Biochemist: The target is a DUF3572 domain-containing protein from Sphingomonadales: MPPAESNPANLRGSSDSPMTITALTALAWTLEDPARARRLLDLTGLTPETLRAGAGDPHILGAVLDFLAGHEPDLIACAAAIGVGPADLIRARDELQA

The starting antibody Fv is: VH: QVQLQESGPGLVKPSETLSLTCTVSGFSVSDSSWHWVRQAPGKGLEWLGVIIPWELTFYNTPFTSRLTISVDTSKNQFSLKLSSVTAADTAVYYCARGPMSSRPHWGQGTLVTVSS VL: EIVLTQSPDFQSVTPKEKVTITCRASQSVINFLHWYQQKPDQSPKLLIKHVSTLESGIPSRFSGSGSGTDFTLTINSLEAEDAATYYCQQGDWTSPTFGQGTKLEIK

Folding the sequences together gives this model.
């Protein structure tokens, strides 16, 4: 079971773009509230195993930002909580999905 | 209103398992992420790991083979087990609510000494 | 691993004076840097989140600045109760790391 036990810490370090780092921080915020995390999993079809293994995957991070963009109150709350603007989250999504 | 309190043995023998419990008051353990952080005497803070909803866990790299964090919803607690301890594991252990939480809180800390 | 290096390790200061503590990250942490205060025999207390946002209840004499890899905590008019060890911290939940700490004492 090698990929499921990986520590994702390296995703922050060596080659991460500002867009990837922003998206990872938004994912962290999303997962810290259980109701929000449940909605993320339900609406995206992601599973806890997929998130653990693929947190650095642009497709997964793009899906997280897409989830936030689809609900303006969550988008605004996330941006405020992590210290960016809502437009920064939208730009990160667009860049990760390009 | 959220309060966290660590509990467990203050003395653990080398090679055994260190077990600690954090009791959460004023908030449901199921509704946030929870961290363990430690501080060796005279040293700085060291993050150990986090558990988030659906028992998703992330551990600091040096501890991935020895550390388990778990939740007991019936007692509103979360727990740490650190196996195969040595004197280097002597520290004050803190439980904490995540730094991105709207309500960041730390426990008071509990000293665990690893000694024969 | 992202290493945070604080300066100075120790400083003895006079009340009412301005104190500056720096934190340098080995890699960019953008604005995901936080400052904690820890008094002897107490748990850490969050002062500032995301570089410059004061946590609720923190006196306005505390401020933070910086970006990328270089960050500063400033106490504009030091009070006796500010004697403590200060830590910078990067990241939020996957692999946060702390600086080695800066101990402030009152002359």

Where do they meet?

Structural biologist: On a largely helical surface. Antibody residues carry H: or L:, target residues have no prefix, and numbering is sequential along each chain. In CDR-H2, H:I52, H:W54 and H:L56 cover L31, A37, L41, P48 and R52. H:S33 hydrogen-bonds to E32, L:F32 meets I82, and L:W93 rests on A28. All structures and binding outcomes here come from computation rather than experiment.

Biochemist: What does H:P99Y do in CDR-H3?

Structural biologist: Predicted binding is improved, making this variant the template, the best design so far, on which mutations build. Proline only grazes E32. In a shifted pose, tyrosine lies against T25, A28, W29 and E32 and hydrogen-bonds to the helix backbone, apparently filling unused space.

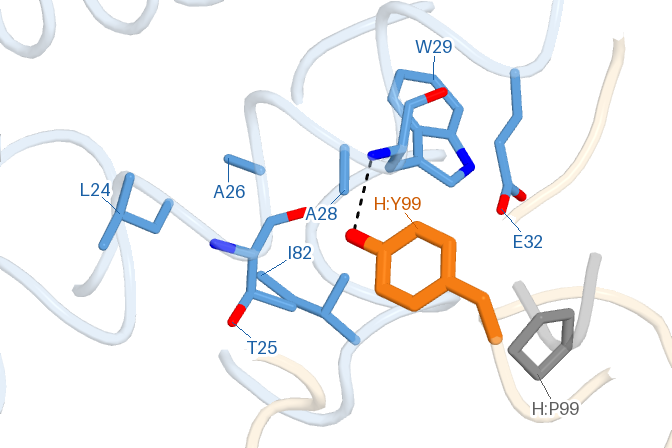
H:P99Y near T25, A28, W29 and E32, with the old side chain gray, the new orange and target residues blue. The close-ups each come from a single predicted structure, whose polar contacts are dashed; the description keeps to bonds found in a majority of the models.

Biochemist: And H:S32F with L:D92F and L:W93N?

Structural biologist: Predicted affinity is far lower, with no reliable pose. H:S32 and L:D92 make little contact, whereas L:W93 covers L24, T25 and A28. Lost packing or added bulk could be responsible.

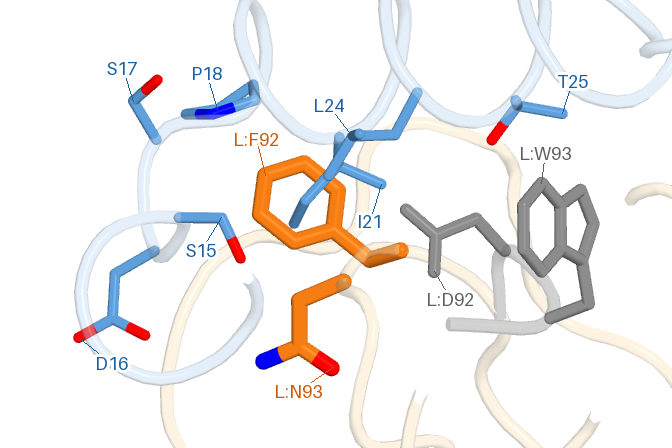
L:W93N and L:D92F overlaid on the template pose near I21, L24 and T25.

Biochemist: What about H:L56E?

Structural biologist: It is predicted to impair binding severely. Leucine sits against L51 and R52. Glutamate might seem a partner for R52, but no dependable pose emerges, suggesting that nonpolar packing matters more.

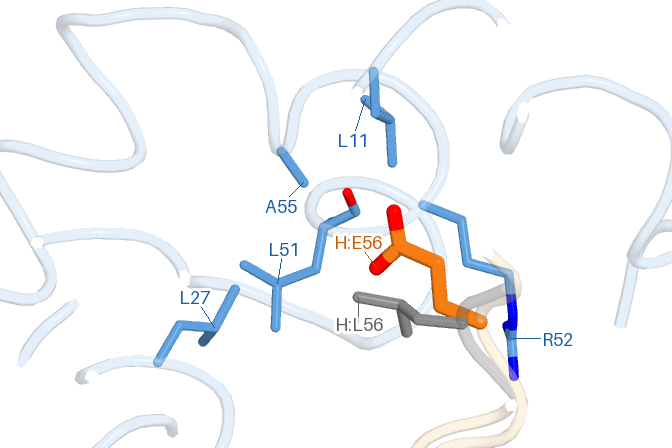
H:L56E overlaid on the template pose near L51 and R52.

Biochemist: How do H:S32G, H:Y99P and L:T94G fare together?

Structural biologist: Predicted binding is greatly reduced, and the pose is uncertain. The variant removes tyrosine from the helix and threonine from L24, while the glycines may loosen their loops.

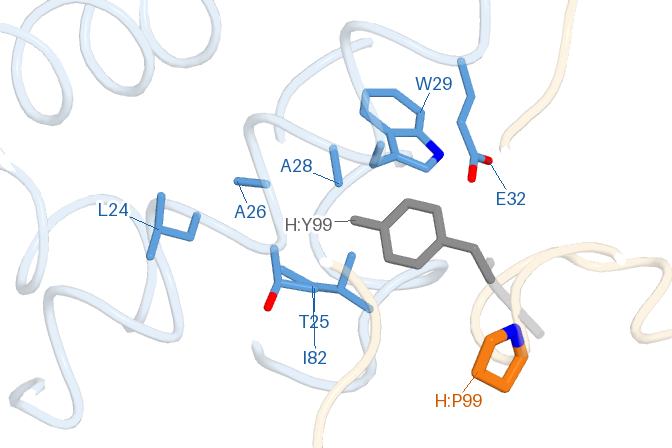
H:Y99P beside T25, A28, W29 and E32.

Biochemist: And H:W54E, H:L56K and L:F32L?

Structural biologist: They are predicted to diminish binding sharply, leaving no convincing pose. In the template, H:W54 and H:L56 cover the hydrophobic patch around L31, L41 and L51, which probably tolerates charges poorly. The light-chain ring against I21, I82 and V84 also goes.

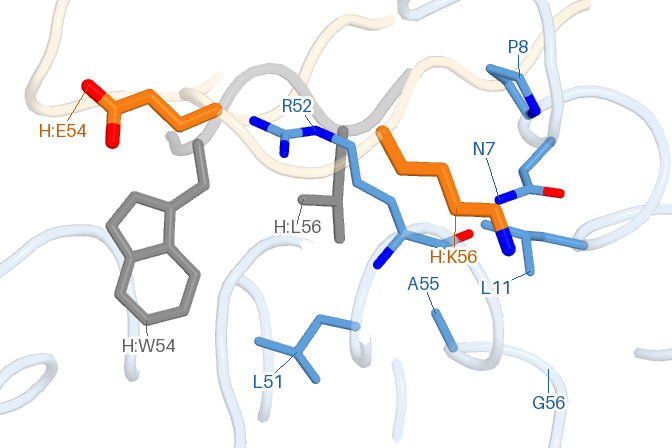
H:W54E and H:L56K overlaid on the template pose near L11, L51 and R52.

Biochemist: What happens with H:L56V?

Structural biologist: Predicted affinity is lower, and the placement is unclear. Valine remains nonpolar, but its shorter, beta-branched side chain may not reach L51 and R52 as leucine does.

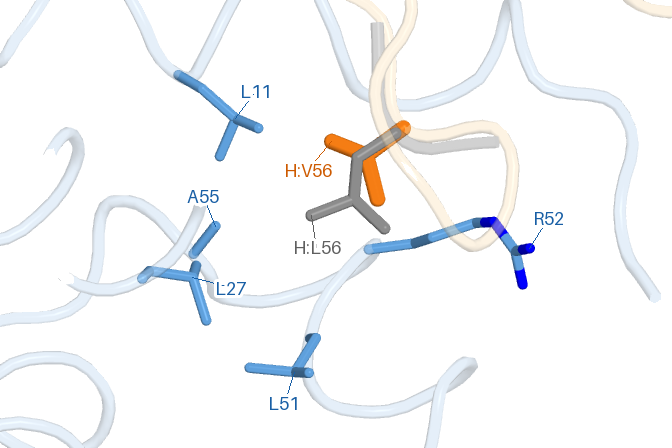
H:L56V overlaid on the template pose near L51 and R52.

Biochemist: What about H:W54M, L:I30K and L:W93L?

Structural biologist: Together they are predicted to boost binding, giving a new template. Flexible methionine retains L31, L41, P48 and the backbone hydrogen bond to R52. Leucine keeps A28, while lysine loses isoleucine's contact with P18. H:D31 gains P34, but H:Y99 loses W29 and E32, so the contacts do not readily explain the gain.

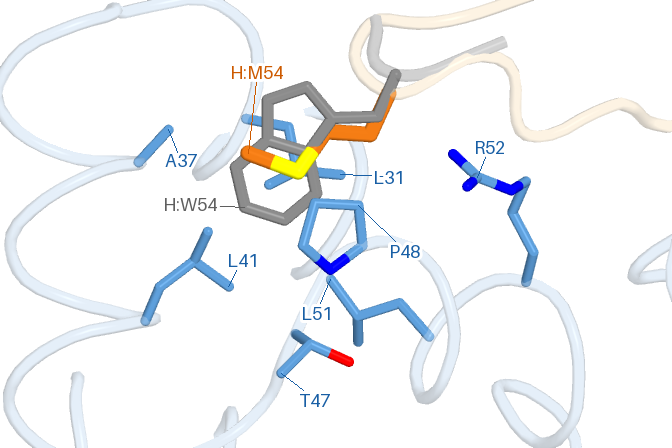
H:W54M among L31, L41, P48 and R52.

Biochemist: And L:T94R in CDR-L3?

Structural biologist: Predicted affinity is higher, and the mutation is carried forward. Threonine only skims R12, I21 and L24. With a shift in pose, arginine lies along T20 and L24 and forms a salt bridge with D16, so both length and charge plausibly help.

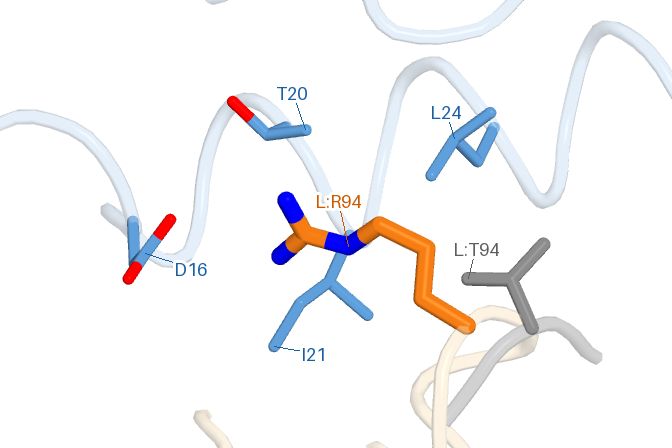
L:T94R near D16, T20 and L24, with the old binder overlaid on the new pose.

Biochemist: What does L:R94F do?

Structural biologist: It is predicted to impair binding, so arginine stays. Phenylalanine finds L24, T25 and A28 but gives up the salt bridge, and the altered pose loses hydrogen bonds to E32, I82 and G83. Nonpolar contact apparently fails to compensate.

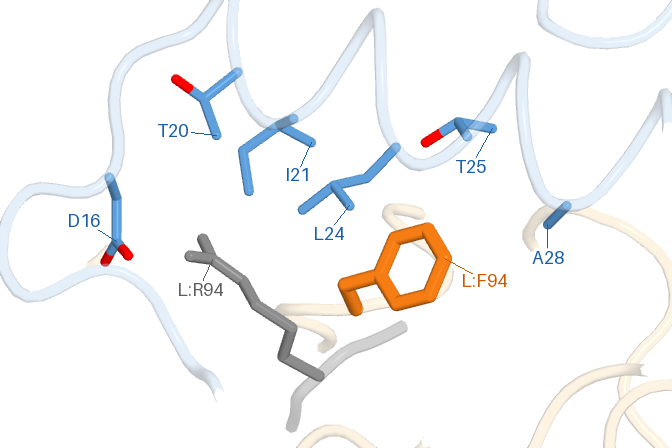
L:R94F with D16, L24, T25 and A28.

Biochemist: How about L:N31R, L:F32N and L:D92V?

Structural biologist: Predicted binding is essentially unchanged, and the template stands. The ring's packing on I21, T22, T25 and V84 disappears, as do hydrogen bonds to G83 and I82. H:M100 moves from T25 to W29, perhaps offsetting those losses.

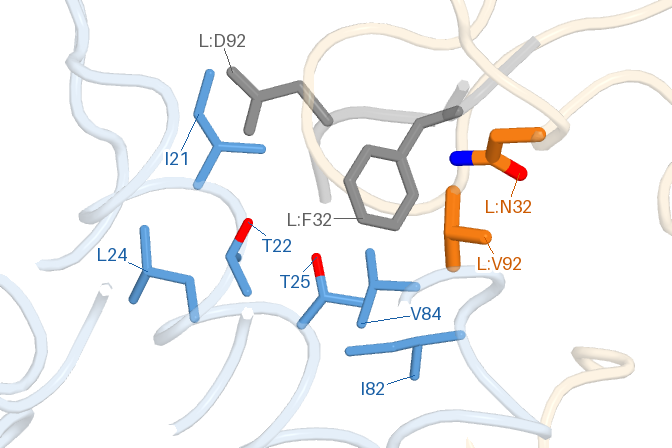
L:F32N and L:D92V near I21, T25, I82 and V84.

Biochemist: And L:F32N alone?

Structural biologist: Predicted affinity stays about level, so it is not kept. Asparagine merely brushes I82 and G83, but the pose adjusts and L:K30 pairs with D88, although near the like-charged R91. That bridge may balance the lost packing.

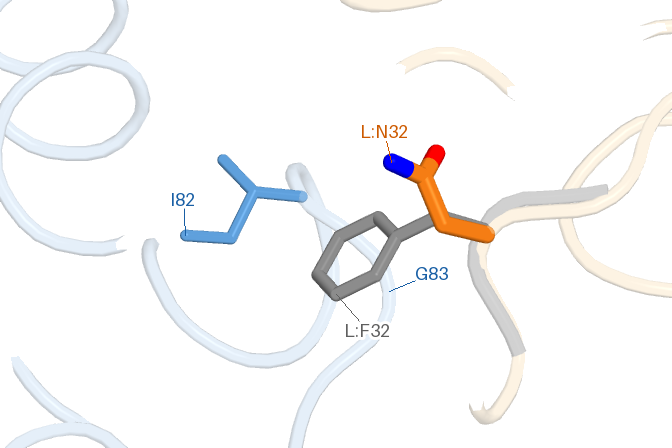
L:F32N near I82 and G83, with the old binder overlaid on the new pose.

Biochemist: What about L:F32D?

Structural biologist: Predicted binding is again about unchanged, and the template remains. Aspartate makes little contact, the L:K30 bridge to D88 appears, and L:H50 switches its hydrogen bond from the backbone of I82 to that of A81. The aromatic ring seems dispensable.

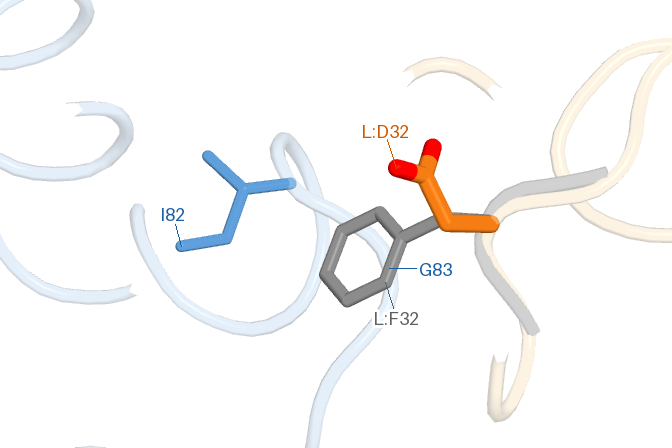
L:F32D near I82 and G83, with the old binder overlaid on the new pose.

Biochemist: What follows from H:Y99P, L:F32S and L:D92V?

Structural biologist: This combination is predicted to improve binding and becomes the template. H:Y99 has no stable contact by this stage, so proline probably costs little. Serine hardly meets the target, but in the shifted pose L:V92 contacts I82, and H:M100 trades T25 for W29, A81 and I82. That hydrophobic packing may explain the gain, which cannot be assigned to one mutation.

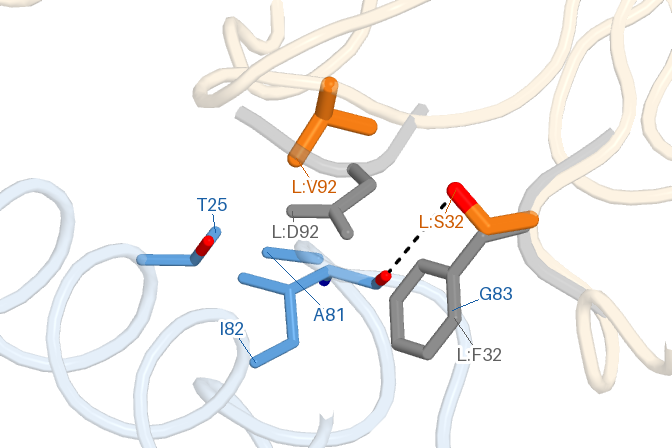
L:F32S and L:D92V near T25, I82 and G83, with the old binder overlaid on the new pose.

Biochemist: And H:S33R, L:S32Q and L:L93Y?

Structural biologist: Predicted affinity is much lower. Arginine replaces serine's hydrogen bonds to E32 with a salt bridge, and glutamine reaches G83. However, tyrosine loses leucine's hold on T25 and A28, and H:M100 leaves A28, W29 and A81. The larger side chains may push the binder out of register.

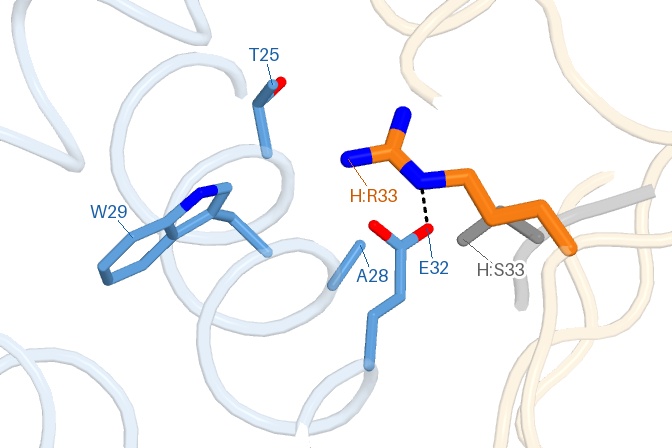
H:S33R beside A28, W29 and E32.

Biochemist: What about H:D31P, H:Y59I and L:R94S?

Structural biologist: Predicted binding is reduced. Proline settles against E32 and P34, and isoleucine contacts N10 where tyrosine meets R12. Serine loses the D16 salt bridge, a plausible cause given the result for L:R94F.

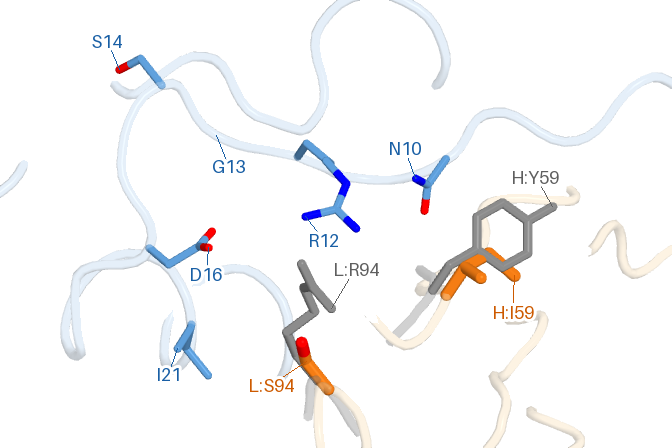
L:R94S and H:Y59I near N10, R12, D16 and I21.

Biochemist: How do H:P53V, L:H50W and L:L93N fare?

Structural biologist: They are predicted to diminish binding greatly, with no trustworthy pose. In the template, proline contacts L31 and E32, histidine hydrogen-bonds to the A80 and A81 backbone, and leucine covers T25 and A28. Tryptophan may be too bulky and asparagine too polar, but the effects cannot be separated.

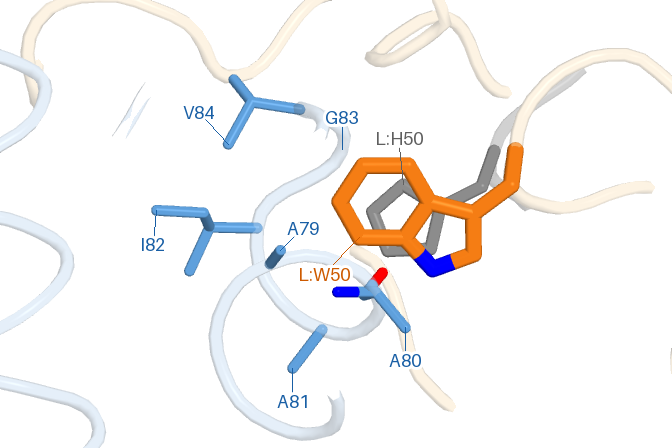
L:H50W overlaid on the template pose near A80, A81 and I82.

Biochemist: And H:S32R, H:S33K and H:M100I?

Structural biologist: Predicted binding is sharply reduced, and the pose is unresolved. Despite the nearby E32, the long basic side chains may crowd the place where H:S33 hydrogen-bonds. Branched isoleucine may also lack methionine's reach across A28, W29, E32, A81 and I82.

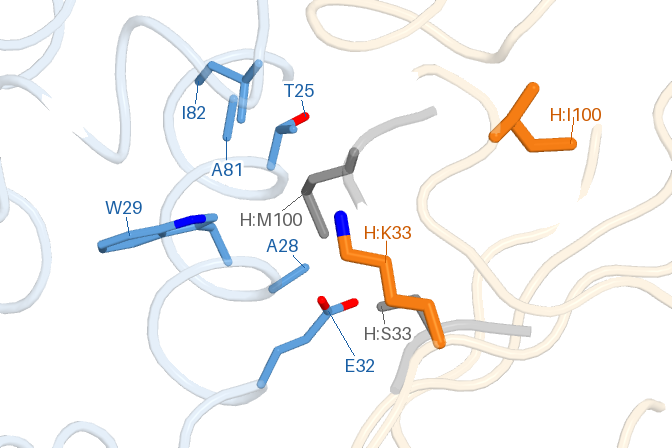
H:M100I and H:S33K overlaid on the template pose near W29, E32, A81 and I82.

Biochemist: Which design ranks best overall?

Structural biologist: The one carrying H:W54M, L:I30K, L:F32S, L:D92V, L:W93L and L:T94R, with H:P99 as at the start. Its modelled interface is confident, and its predicted affinity is far higher than the starting design's: VH: QVQLQESGPGLVKPSETLSLTCTVSGFSVSDSSWHWVRQAPGKGLEWLGVIIPMELTFYNTPFTSRLTISVDTSKNQFSLKLSSVTAADTAVYYCARGPMSSRPHWGQGTLVTVSS VL: EIVLTQSPDFQSVTPKEKVTITCRASQSVKNSLHWYQQKPDQSPKLLIKHVSTLESGIPSRFSGSGSGTDFTLTINSLEAEDAATYYCQQGVLRSPTFGQGTKLEIK

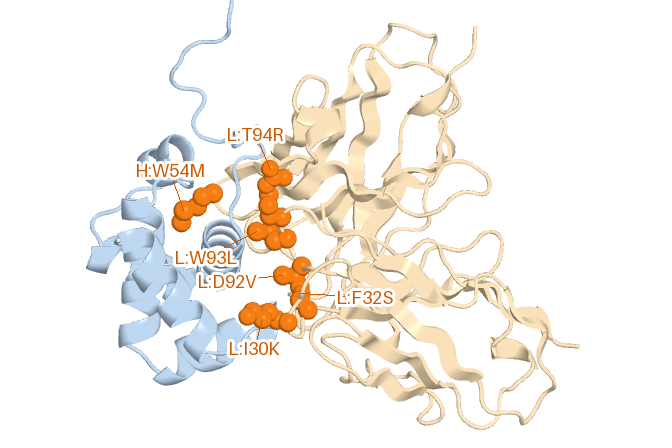
The final complex, with the target pale blue, the binder pale orange and side chains that differ from the start as orange spheres.

Biochemist: So what does this target want from a binder?

Structural biologist: The predictions favor nonpolar side chains on its helices: H:M54 against L31, L41 and P48, H:L56 against L51 and R52, H:M100 between W29 and I82, L:V92 on I82, and L:L93 on T25 and A28. Around these they favor L:R94 reaching D16, a small H:S33 hydrogen-bonding to E32, and L:H50 bonding to the A80 and A81 backbone.

Single mutations support H:L56 and L:R94 most directly and show that L:32 tolerates small polar residues; the other preferences rest on contacts and combined mutations. The predictions argue against charging the CDR-H2 hydrophobic contacts, shortening H:L56, giving up the D16 salt bridge, or placing long basic residues at H:33 simply because E32 is close.